Interviewer: The target is large ribosomal subunit protein uL22c, or a portion of it, and the binder is a 65-residue minibinder.

Target sequence: MINKISGTEIRALAKHICMSPHKARRVIDQIRGCSYEQTLMILELMPYRVCYPVFKLVYSAAANASHNMGLNEADSFISKAEVHGGAMMKKFKPKARGRSYPIKRPTCHITIVLKERKKSPLVV

Starting binder: PDPYDIAFRVADKYQKRYGLEGMNIVFVGIKDGIVNINMMDEDDRVVPLRVRLEDLEDYLRELEQ

Structure prediction before any mutation:
């Protein structure tokens, strides 16, 4: 069994999520500070569309970290989680003289940071 | 500057340079002086980048040209 590697930090970014930043923050606030496994359970049980891309992002980041850096997924947690507002998605059809009414579709970007927990955990 | 922030910028410029815009950056990790960047599209296809930490800023400048 590979020994734990202290100080390992992994970052991941999901771009262009078609959800308002406000709604995405509600999900993200629930997982901040949670263990990797608890995070996946929370995201699987929550009935929000944003949960699937976040679940996929966390799962992929942890799998890559385990494969490339020897991170122990069981000892990892979400150390930071942020939502940033993205560009408005507009759909326009160019016409010789037409004015298209813009359709507002809010987007966001979600950044996740994973770290390994300390080896000497005390009961909270 | 934070090497993780530089790595995100490298990934963004790389995508613009090679017509791969819209890919997620599913992993940025730094180990043994190597910055590992994995980008993924909607079909779960992965484009890996590995850049030496000491070369990261120079590579970003090259991509920005």
């Amino acid at each position: 069994m590979i020994n734990k590697i202290s100080g390992t930090e992994i970052r991941a970014l999901a771009k262009h999520i078609c959800m308002s930043p406000h709604k995405a923050r509600r999900v993200i606030d629930q997982i901040r500070g949670c263990s990797y496994e608890q995070t996946l359970m929370i995201l699987e049980l929550m009935p929000y569309r944003v949960c699937y891309p976040v679940f996929k992002l966390v799962y992929s980041a942890a799998a890559n970290a385990s494969h490339n850096m020897g991170l122990n997924e069981a000892d990892s947690f979400i150390s930071k989680a942020e939502v940033h507002g993205g560009a408005m998605m507009k759909k326009f059809k160019p016409k010789a003289r037409g004015r298209s009414y813009p359709i507002k579709r809010p987007t966001c970007h979600i950044t996740i940071v994973l770290k390994e927990r300390k080896k000497s955990p005390l009961v909270v | 500057p934070d090497p993780y922030d530089i790595a995100f910028r490298v990934a963004d410029k790389y995508q613009k340079r090679y017509g791969l815009e819209g890919m997620n950056i599913v992993f940025v990790g730094i180990k043994d002086g190597i910055v590992n960047i994995n980008m993924m599209d909607e079909d779960d296809r992965v484009v890996p980048l590995r850049v030496r930490l000491e070369d990261l800023e120079d590579y970003l400048r090259e991509l920005e040209q």

Where is the site?

Designer: It spans a target strand from Glu9 to Ala14, the following loop with Lys15, and a helical face from Tyr52 to Met69. All structures and binding outcomes here are computed predictions rather than measurements. Each mutant is made from, and compared with, the parent sequence, meaning the best binder so far.

Interviewer: What does p.Val26Ile/p.Asn38Thr do?

Designer: It is predicted to be neutral, so the parent sequence stays. Val26 only grazes the target, whereas the larger Ile26 rests against target Ser60, and binder Met40 gains contact with target Lys56. Thr38, however, loses the hydrogen bond from Asn38 to target Asn64.

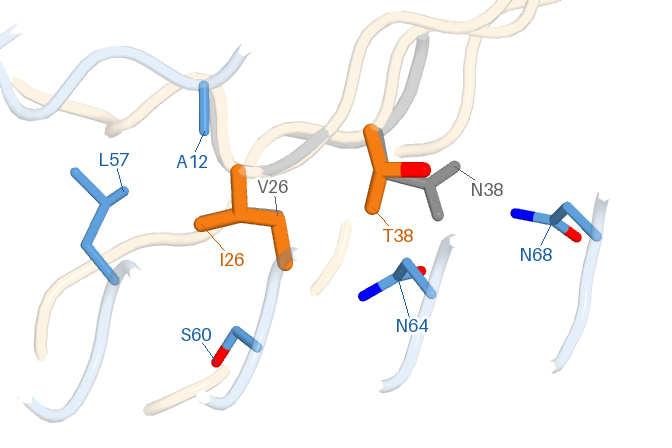
The substitutions p.Val26Ile/p.Asn38Thr, with old side chains gray, new ones orange and target residues, including Ser60 and Asn64, blue. Each close-up shows one of several predicted models, with close polar atoms joined by dashes; the text counts only contacts that most of the models share.

Interviewer: And p.Tyr4Gln/p.Asn24Leu?

Designer: That is expected to reduce affinity sharply. Tyr4 lies against target Glu9 and Arg11 and hydrogen-bonds to the Glu9 backbone, while Asn24 touches target Ala14 and bonds to the Lys15 backbone. The mutant cannot be placed reliably, so the lost ring and lost amide are both only suspects.

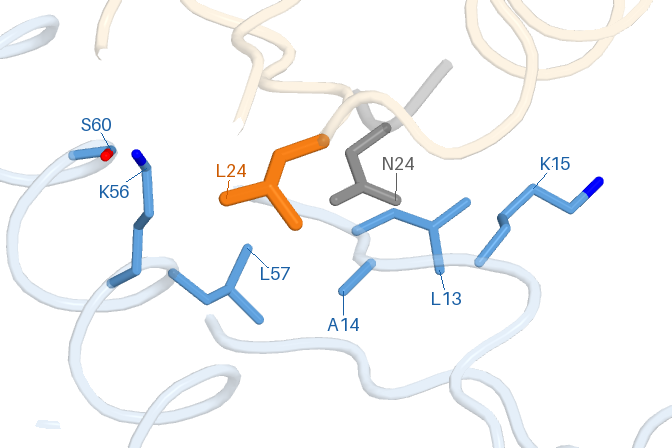
The p.Asn24Leu substitution beside target Ala14 and Lys15.

Interviewer: How does p.Tyr4Ser/p.Met40Asp fare?

Designer: It scores far below the parent sequence, with no dependable pose. Serine is probably too short to replace tyrosine against target Glu9 and Arg11. Met40 only brushes target Lys56 and Ser60, but a charge there could carry its own cost.

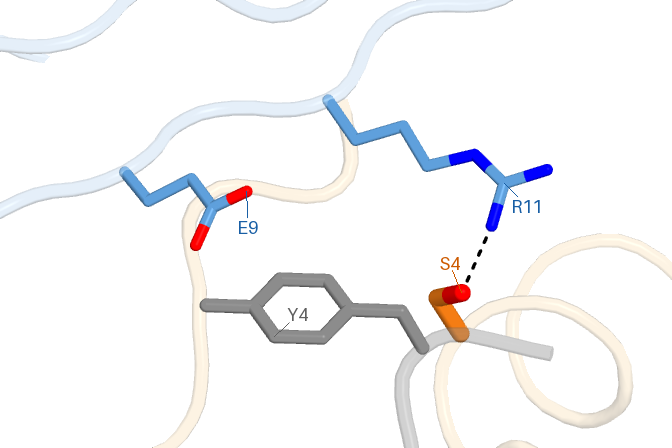
The p.Tyr4Ser substitution with target Glu9 and Arg11.

Interviewer: What about p.Asn38Ser?

Designer: It is predicted to be tolerated, though it is not kept. The hydrogen bond to target Asn64 gives way to glancing contact with Asn64 and Asn68, which suggests that this bond is dispensable.

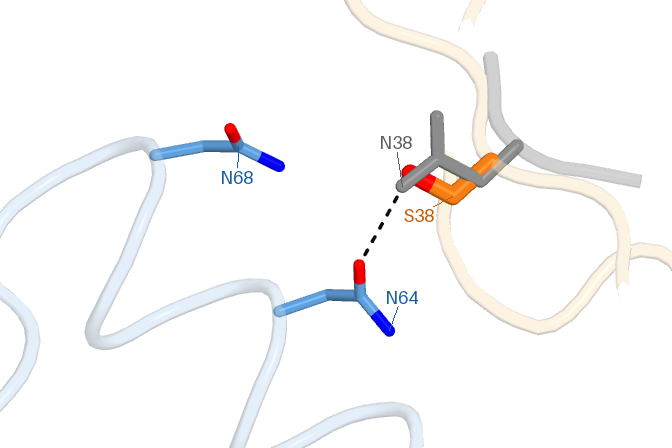
The p.Asn38Ser substitution near target Asn64 and Asn68.

Interviewer: What happens with p.Asp2Ala/p.Asn38Asp?

Designer: The pair is predicted to diminish binding. Alanine cannot keep the salt bridge from Asp2 to target Arg11, and Asp38 puts a charge where an amide bonds to target Asn64. The mutant's placement is uncertain, and either change could be responsible.

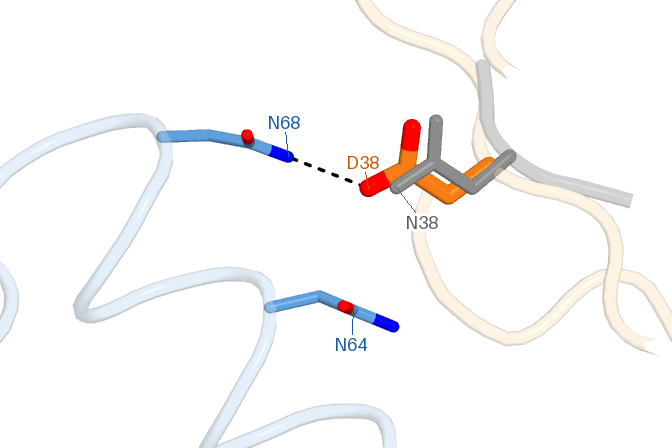
The p.Asn38Asp substitution near target Asn64 and Asn68.

Interviewer: And p.Phe8Glu/p.Val28Asp?

Designer: This mutant is predicted to be deleterious. Phe8 covers target Arg11 and Leu13, and Val28 pairs its backbone with that of Arg11. No clear pose emerges, but carboxylates are costly to shield from water and may suit these nonpolar positions poorly.

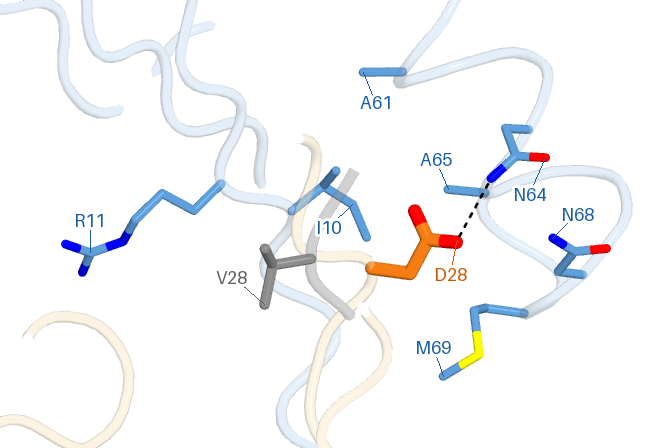
The p.Val28Asp substitution among target Ile10, Arg11 and Met69.

Interviewer: What comes of p.Asn24Phe/p.Val28Arg?

Designer: It is predicted to be severely damaging. Phenylalanine removes the small polar group beside target Ala14 and Lys15, while arginine brings a positive charge to the strand pairing with target Arg11. Crowding or repulsion is plausible, though the new arrangement is unresolved.

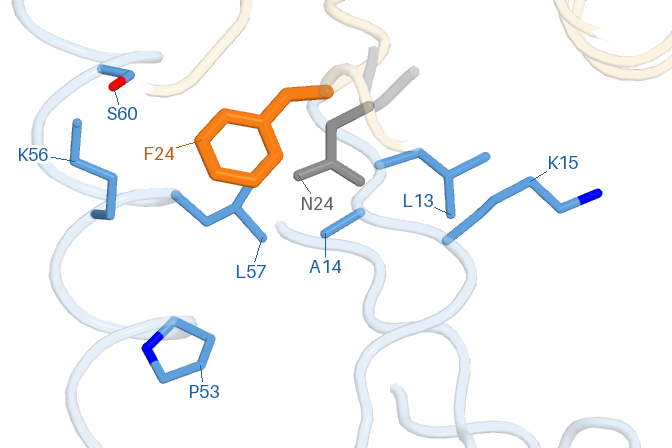
The p.Asn24Phe substitution with target Ala14, Lys15 and Leu57.

Interviewer: How about p.Asn24Asp/p.Lys31Asn?

Designer: It scores far below the parent sequence. Aspartate keeps the size of Asn24 but cannot donate a side-chain hydrogen bond near target Lys15. Asn31 is shorter than the lysine that reaches target Met69. Without a trustworthy pose, both explanations remain guesses.

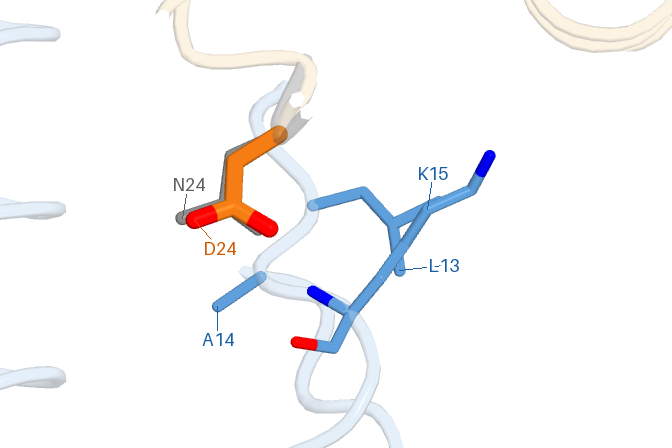
The p.Asn24Asp substitution, laid onto the parent's pose, beside target Leu13, Ala14 and Lys15.

Interviewer: And p.Ile25Val/p.Val28Asp?

Designer: Those are expected to reduce affinity greatly. Ile25 leans on target Leu13 and pairs with its backbone, while Val28 pairs with target Arg11. Trimming one side chain and charging the other may unsettle this strand, although the mutant's contacts cannot be assigned.

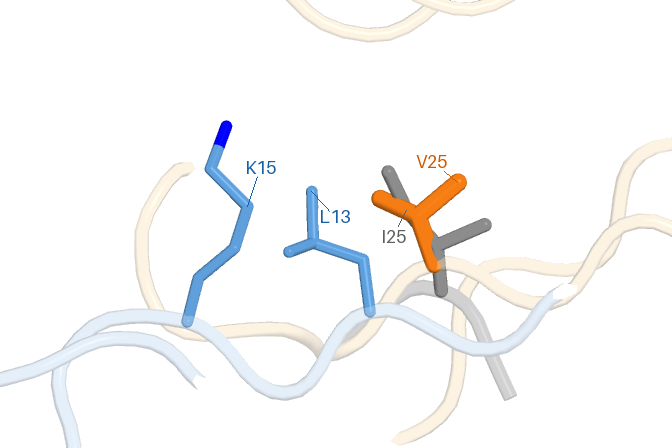
The p.Ile25Val substitution near target Leu13 and Lys15.

Interviewer: What does p.Phe8Met/p.Lys31Phe do?

Designer: It is predicted to diminish binding. A flexible chain replaces the ring on target Arg11 and Leu13, and a rigid ring replaces the lysine on target Met69. The pose is uncertain, but hydrophobic character alone seems insufficient at one or both positions.

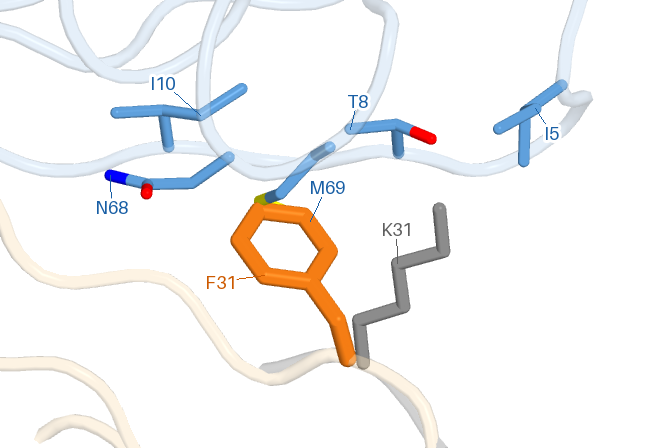
The p.Lys31Phe substitution, laid onto the parent's pose, near target Ile10, Asn68 and Met69.

Interviewer: What about p.Tyr4Trp/p.Ile30Val?

Designer: It is predicted to be neutral and is not carried forward. Trp4 lacks tyrosine's hydrogen bond but still covers target Glu9 and Arg11, and also reaches Ile5. Val30 meets target Ile5 too, where Ile30 only skims Met69. An aromatic face may therefore matter more than a hydroxyl at binder position 4.

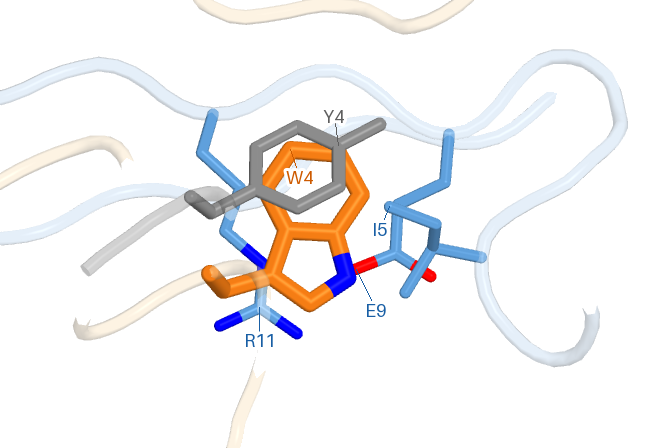
The p.Tyr4Trp substitution with target Ile5, Glu9 and Arg11.

Interviewer: And p.Asp2Pro?

Designer: That substitution is predicted to be deleterious. It removes the charge that pairs with target Arg11 and leaves the binder without a reliable placement. Proline also restricts the backbone, but a useful salt bridge would fit both this result and the earlier mutant containing Ala2.

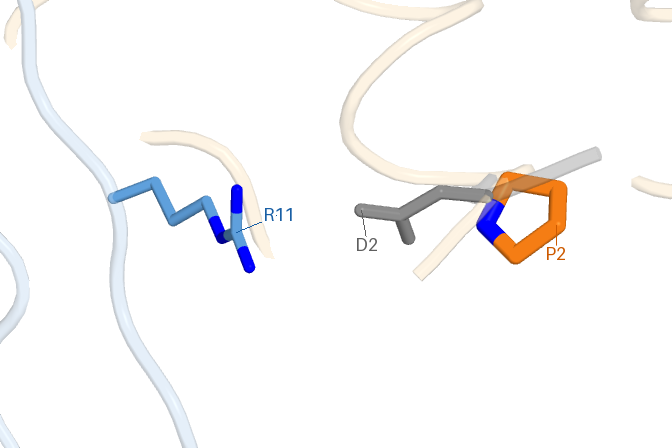
The p.Asp2Pro substitution beside target Arg11.

Interviewer: How does p.Val28Leu/p.Asp44Asn compare?

Designer: It scores about level with the parent sequence, which stays. The pose shifts: Leu28 nestles against target Ile10, Ala65, Asn68 and Met69, and binder Phe27 takes over the backbone bond to target Arg11. Binder Asn24 and Val26 gain contact with target Leu57 and Ala61, respectively. In exchange, the salt bridge from Asp44 to target Lys56 goes, as do the hydrogen bonds to target Glu9 and Lys15. Gains and losses may cancel.

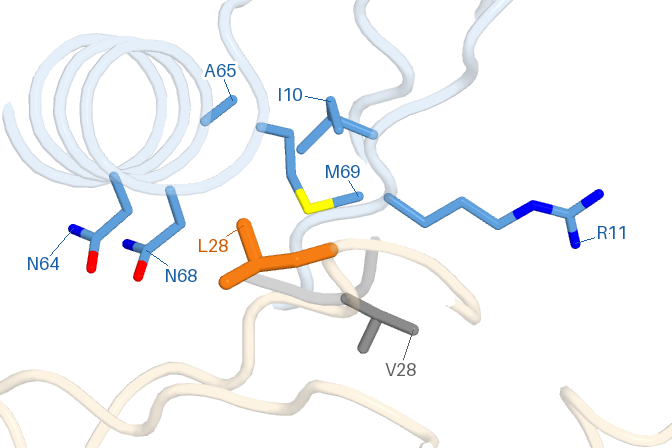
The p.Val28Leu substitution among target Ile10, Ala65, Asn68 and Met69.

Interviewer: What happens with p.Val26Gln/p.Val28Glu?

Designer: It is expected to reduce affinity. Val26 sits loosely near target Ala12, Leu57 and Ala61, and Val28 pairs with target Arg11. No pose is convincing, but polar groups may be unwelcome on this largely nonpolar surface. Every mutant so far with a charge at position 28 has lost ground, always alongside another substitution.

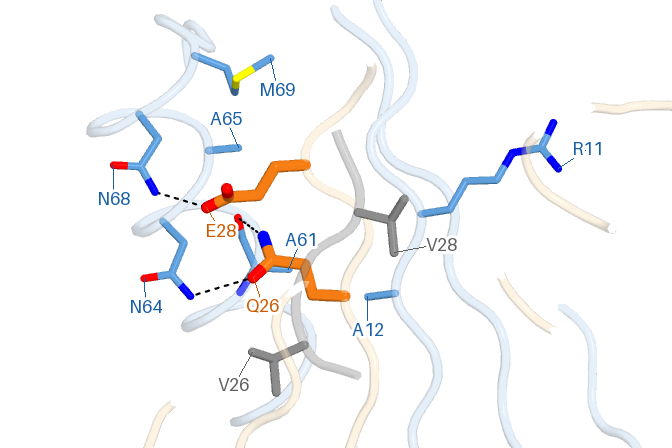
The substitutions p.Val26Gln/p.Val28Glu near target Arg11, Ala12 and Ala61.

Interviewer: And p.Phe8Tyr?

Designer: It is predicted to be damaging. The only addition is a hydroxyl on the ring that lies against target Arg11 and Leu13. That group may lack room or a bonding partner, though the modelled complex is too uncertain to say.

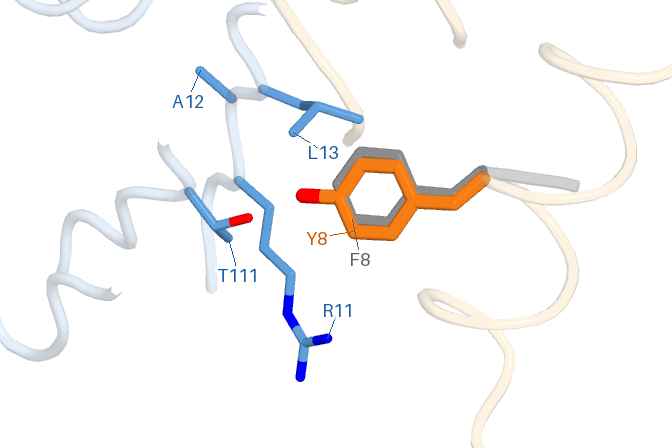
The p.Phe8Tyr substitution with target Arg11, Ala12, Leu13 and Thr111.

Interviewer: What about p.Gly29Trp?

Designer: It is predicted to boost binding greatly, and this mutant becomes the parent sequence. Gly29 hardly reaches target Glu9 and Met69, whereas Trp29 presses against target Ile10, Asn68 and Met69. Its broad indole ring probably fills vacant space between the target's strand and helix, burying nonpolar surface.

Other contacts adjust too. Backbone pairing with target Leu13 passes from binder Ile25 to Val26. Binder Asn24 leaves target Ala14 to lie against Lys15, bonding backbone to backbone, and binder Tyr4 loses its hydrogen bond to target Glu9.

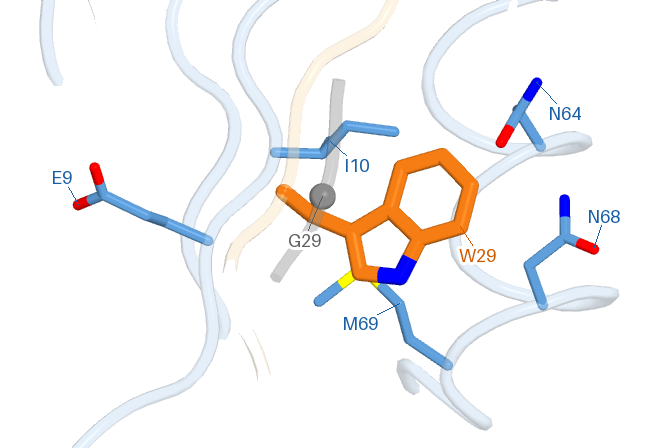
The p.Gly29Trp substitution among target Ile10, Asn68 and Met69.

Interviewer: How does p.Ala7Gly/p.Ile25Tyr fare?

Designer: It is expected to enhance affinity, and both substitutions join Trp29 in the parent sequence. Ile25 by now only grazes target Leu13 and Leu57, while Tyr25 spreads across target Ala14, Lys56 and Leu57. Binder Phe8 also picks up target Ala12. The larger ring is the likelier cause, since position 7 has no steady target contact before or after, but the two changes are not separated.

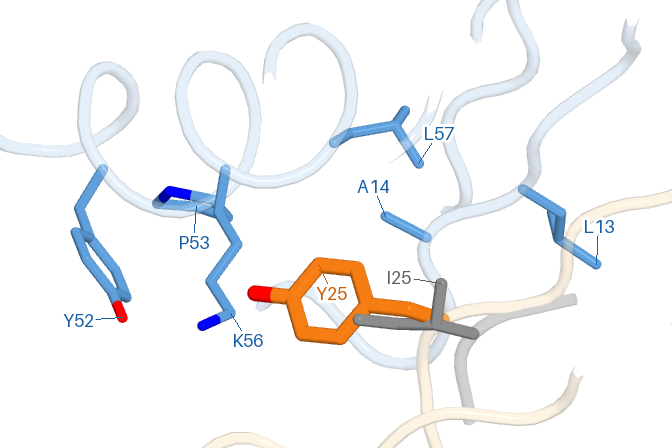
The p.Ile25Tyr substitution with target Ala14, Lys56 and Leu57.

Interviewer: And p.Tyr25Phe/p.Asp44Ser?

Designer: That is predicted to be neutral, leaving the parent sequence unchanged. Phe25 keeps the contacts with target Ala14, Lys56 and Leu57, suggesting that the ring does most of the work. Ser44 replaces the salt bridge to target Lys56 with a hydrogen bond, and binder Phe27 gains contact with target Leu57.

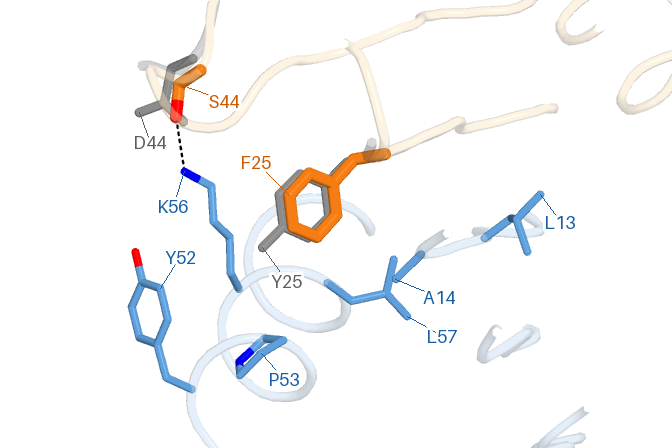
The substitutions p.Tyr25Phe/p.Asp44Ser near target Ala14, Lys56 and Leu57.

Interviewer: Which design is best overall?

Designer: The one carrying p.Ala7Gly/p.Ile25Tyr/p.Gly29Trp. It scores far above the starting binder, and its interface is predicted with confidence.

Final binder: PDPYDIGFRVADKYQKRYGLEGMNYVFVWIKDGIVNINMMDEDDRVVPLRVRLEDLEDYLRELEQ

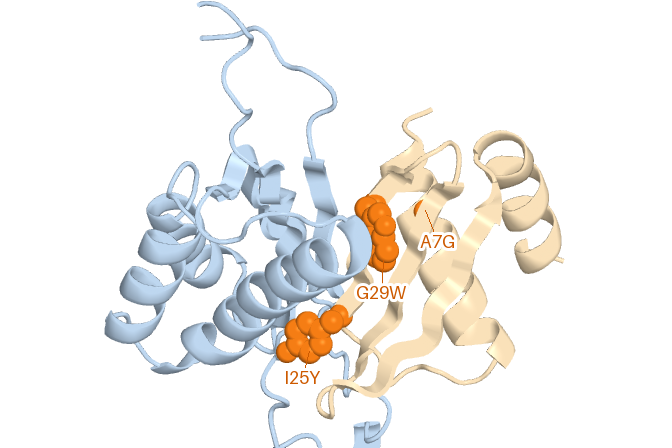
The whole final complex, with the target pale blue, the binder pale orange and the side chains that differ from the start as orange spheres.

Interviewer: So what does this target want from a binder?

Designer: The predictions favor a binder strand whose backbone pairs with target Lys15, Leu13 and Arg11 through positions 24, 26 and 28. Between these, aromatic side chains bridge the target's strand and helix. Trp29, against target Ile10, Asn68 and Met69, has the clearest support. Phe27 covers target Ile10, Ala12, Ser60, Ala61 and Asn64, and either tyrosine or phenylalanine at 25 covers target Ala14, Lys56 and Leu57.

Around that core, they favor binder Phe8, an aromatic residue at 4 and Asp2 opposite target Arg11. Binder Asp12 keeps a salt bridge to target Lys15, though no mutant tests it. Binder positions 38 and 44 appear more forgiving, accepting small, uncharged polar residues.

The predictions argue directly against proline at 2 and tyrosine at 8. On the weaker evidence of paired substitutions, they also discourage a charge at 28, replacing Asn24, and removing the ring at 4 or 8.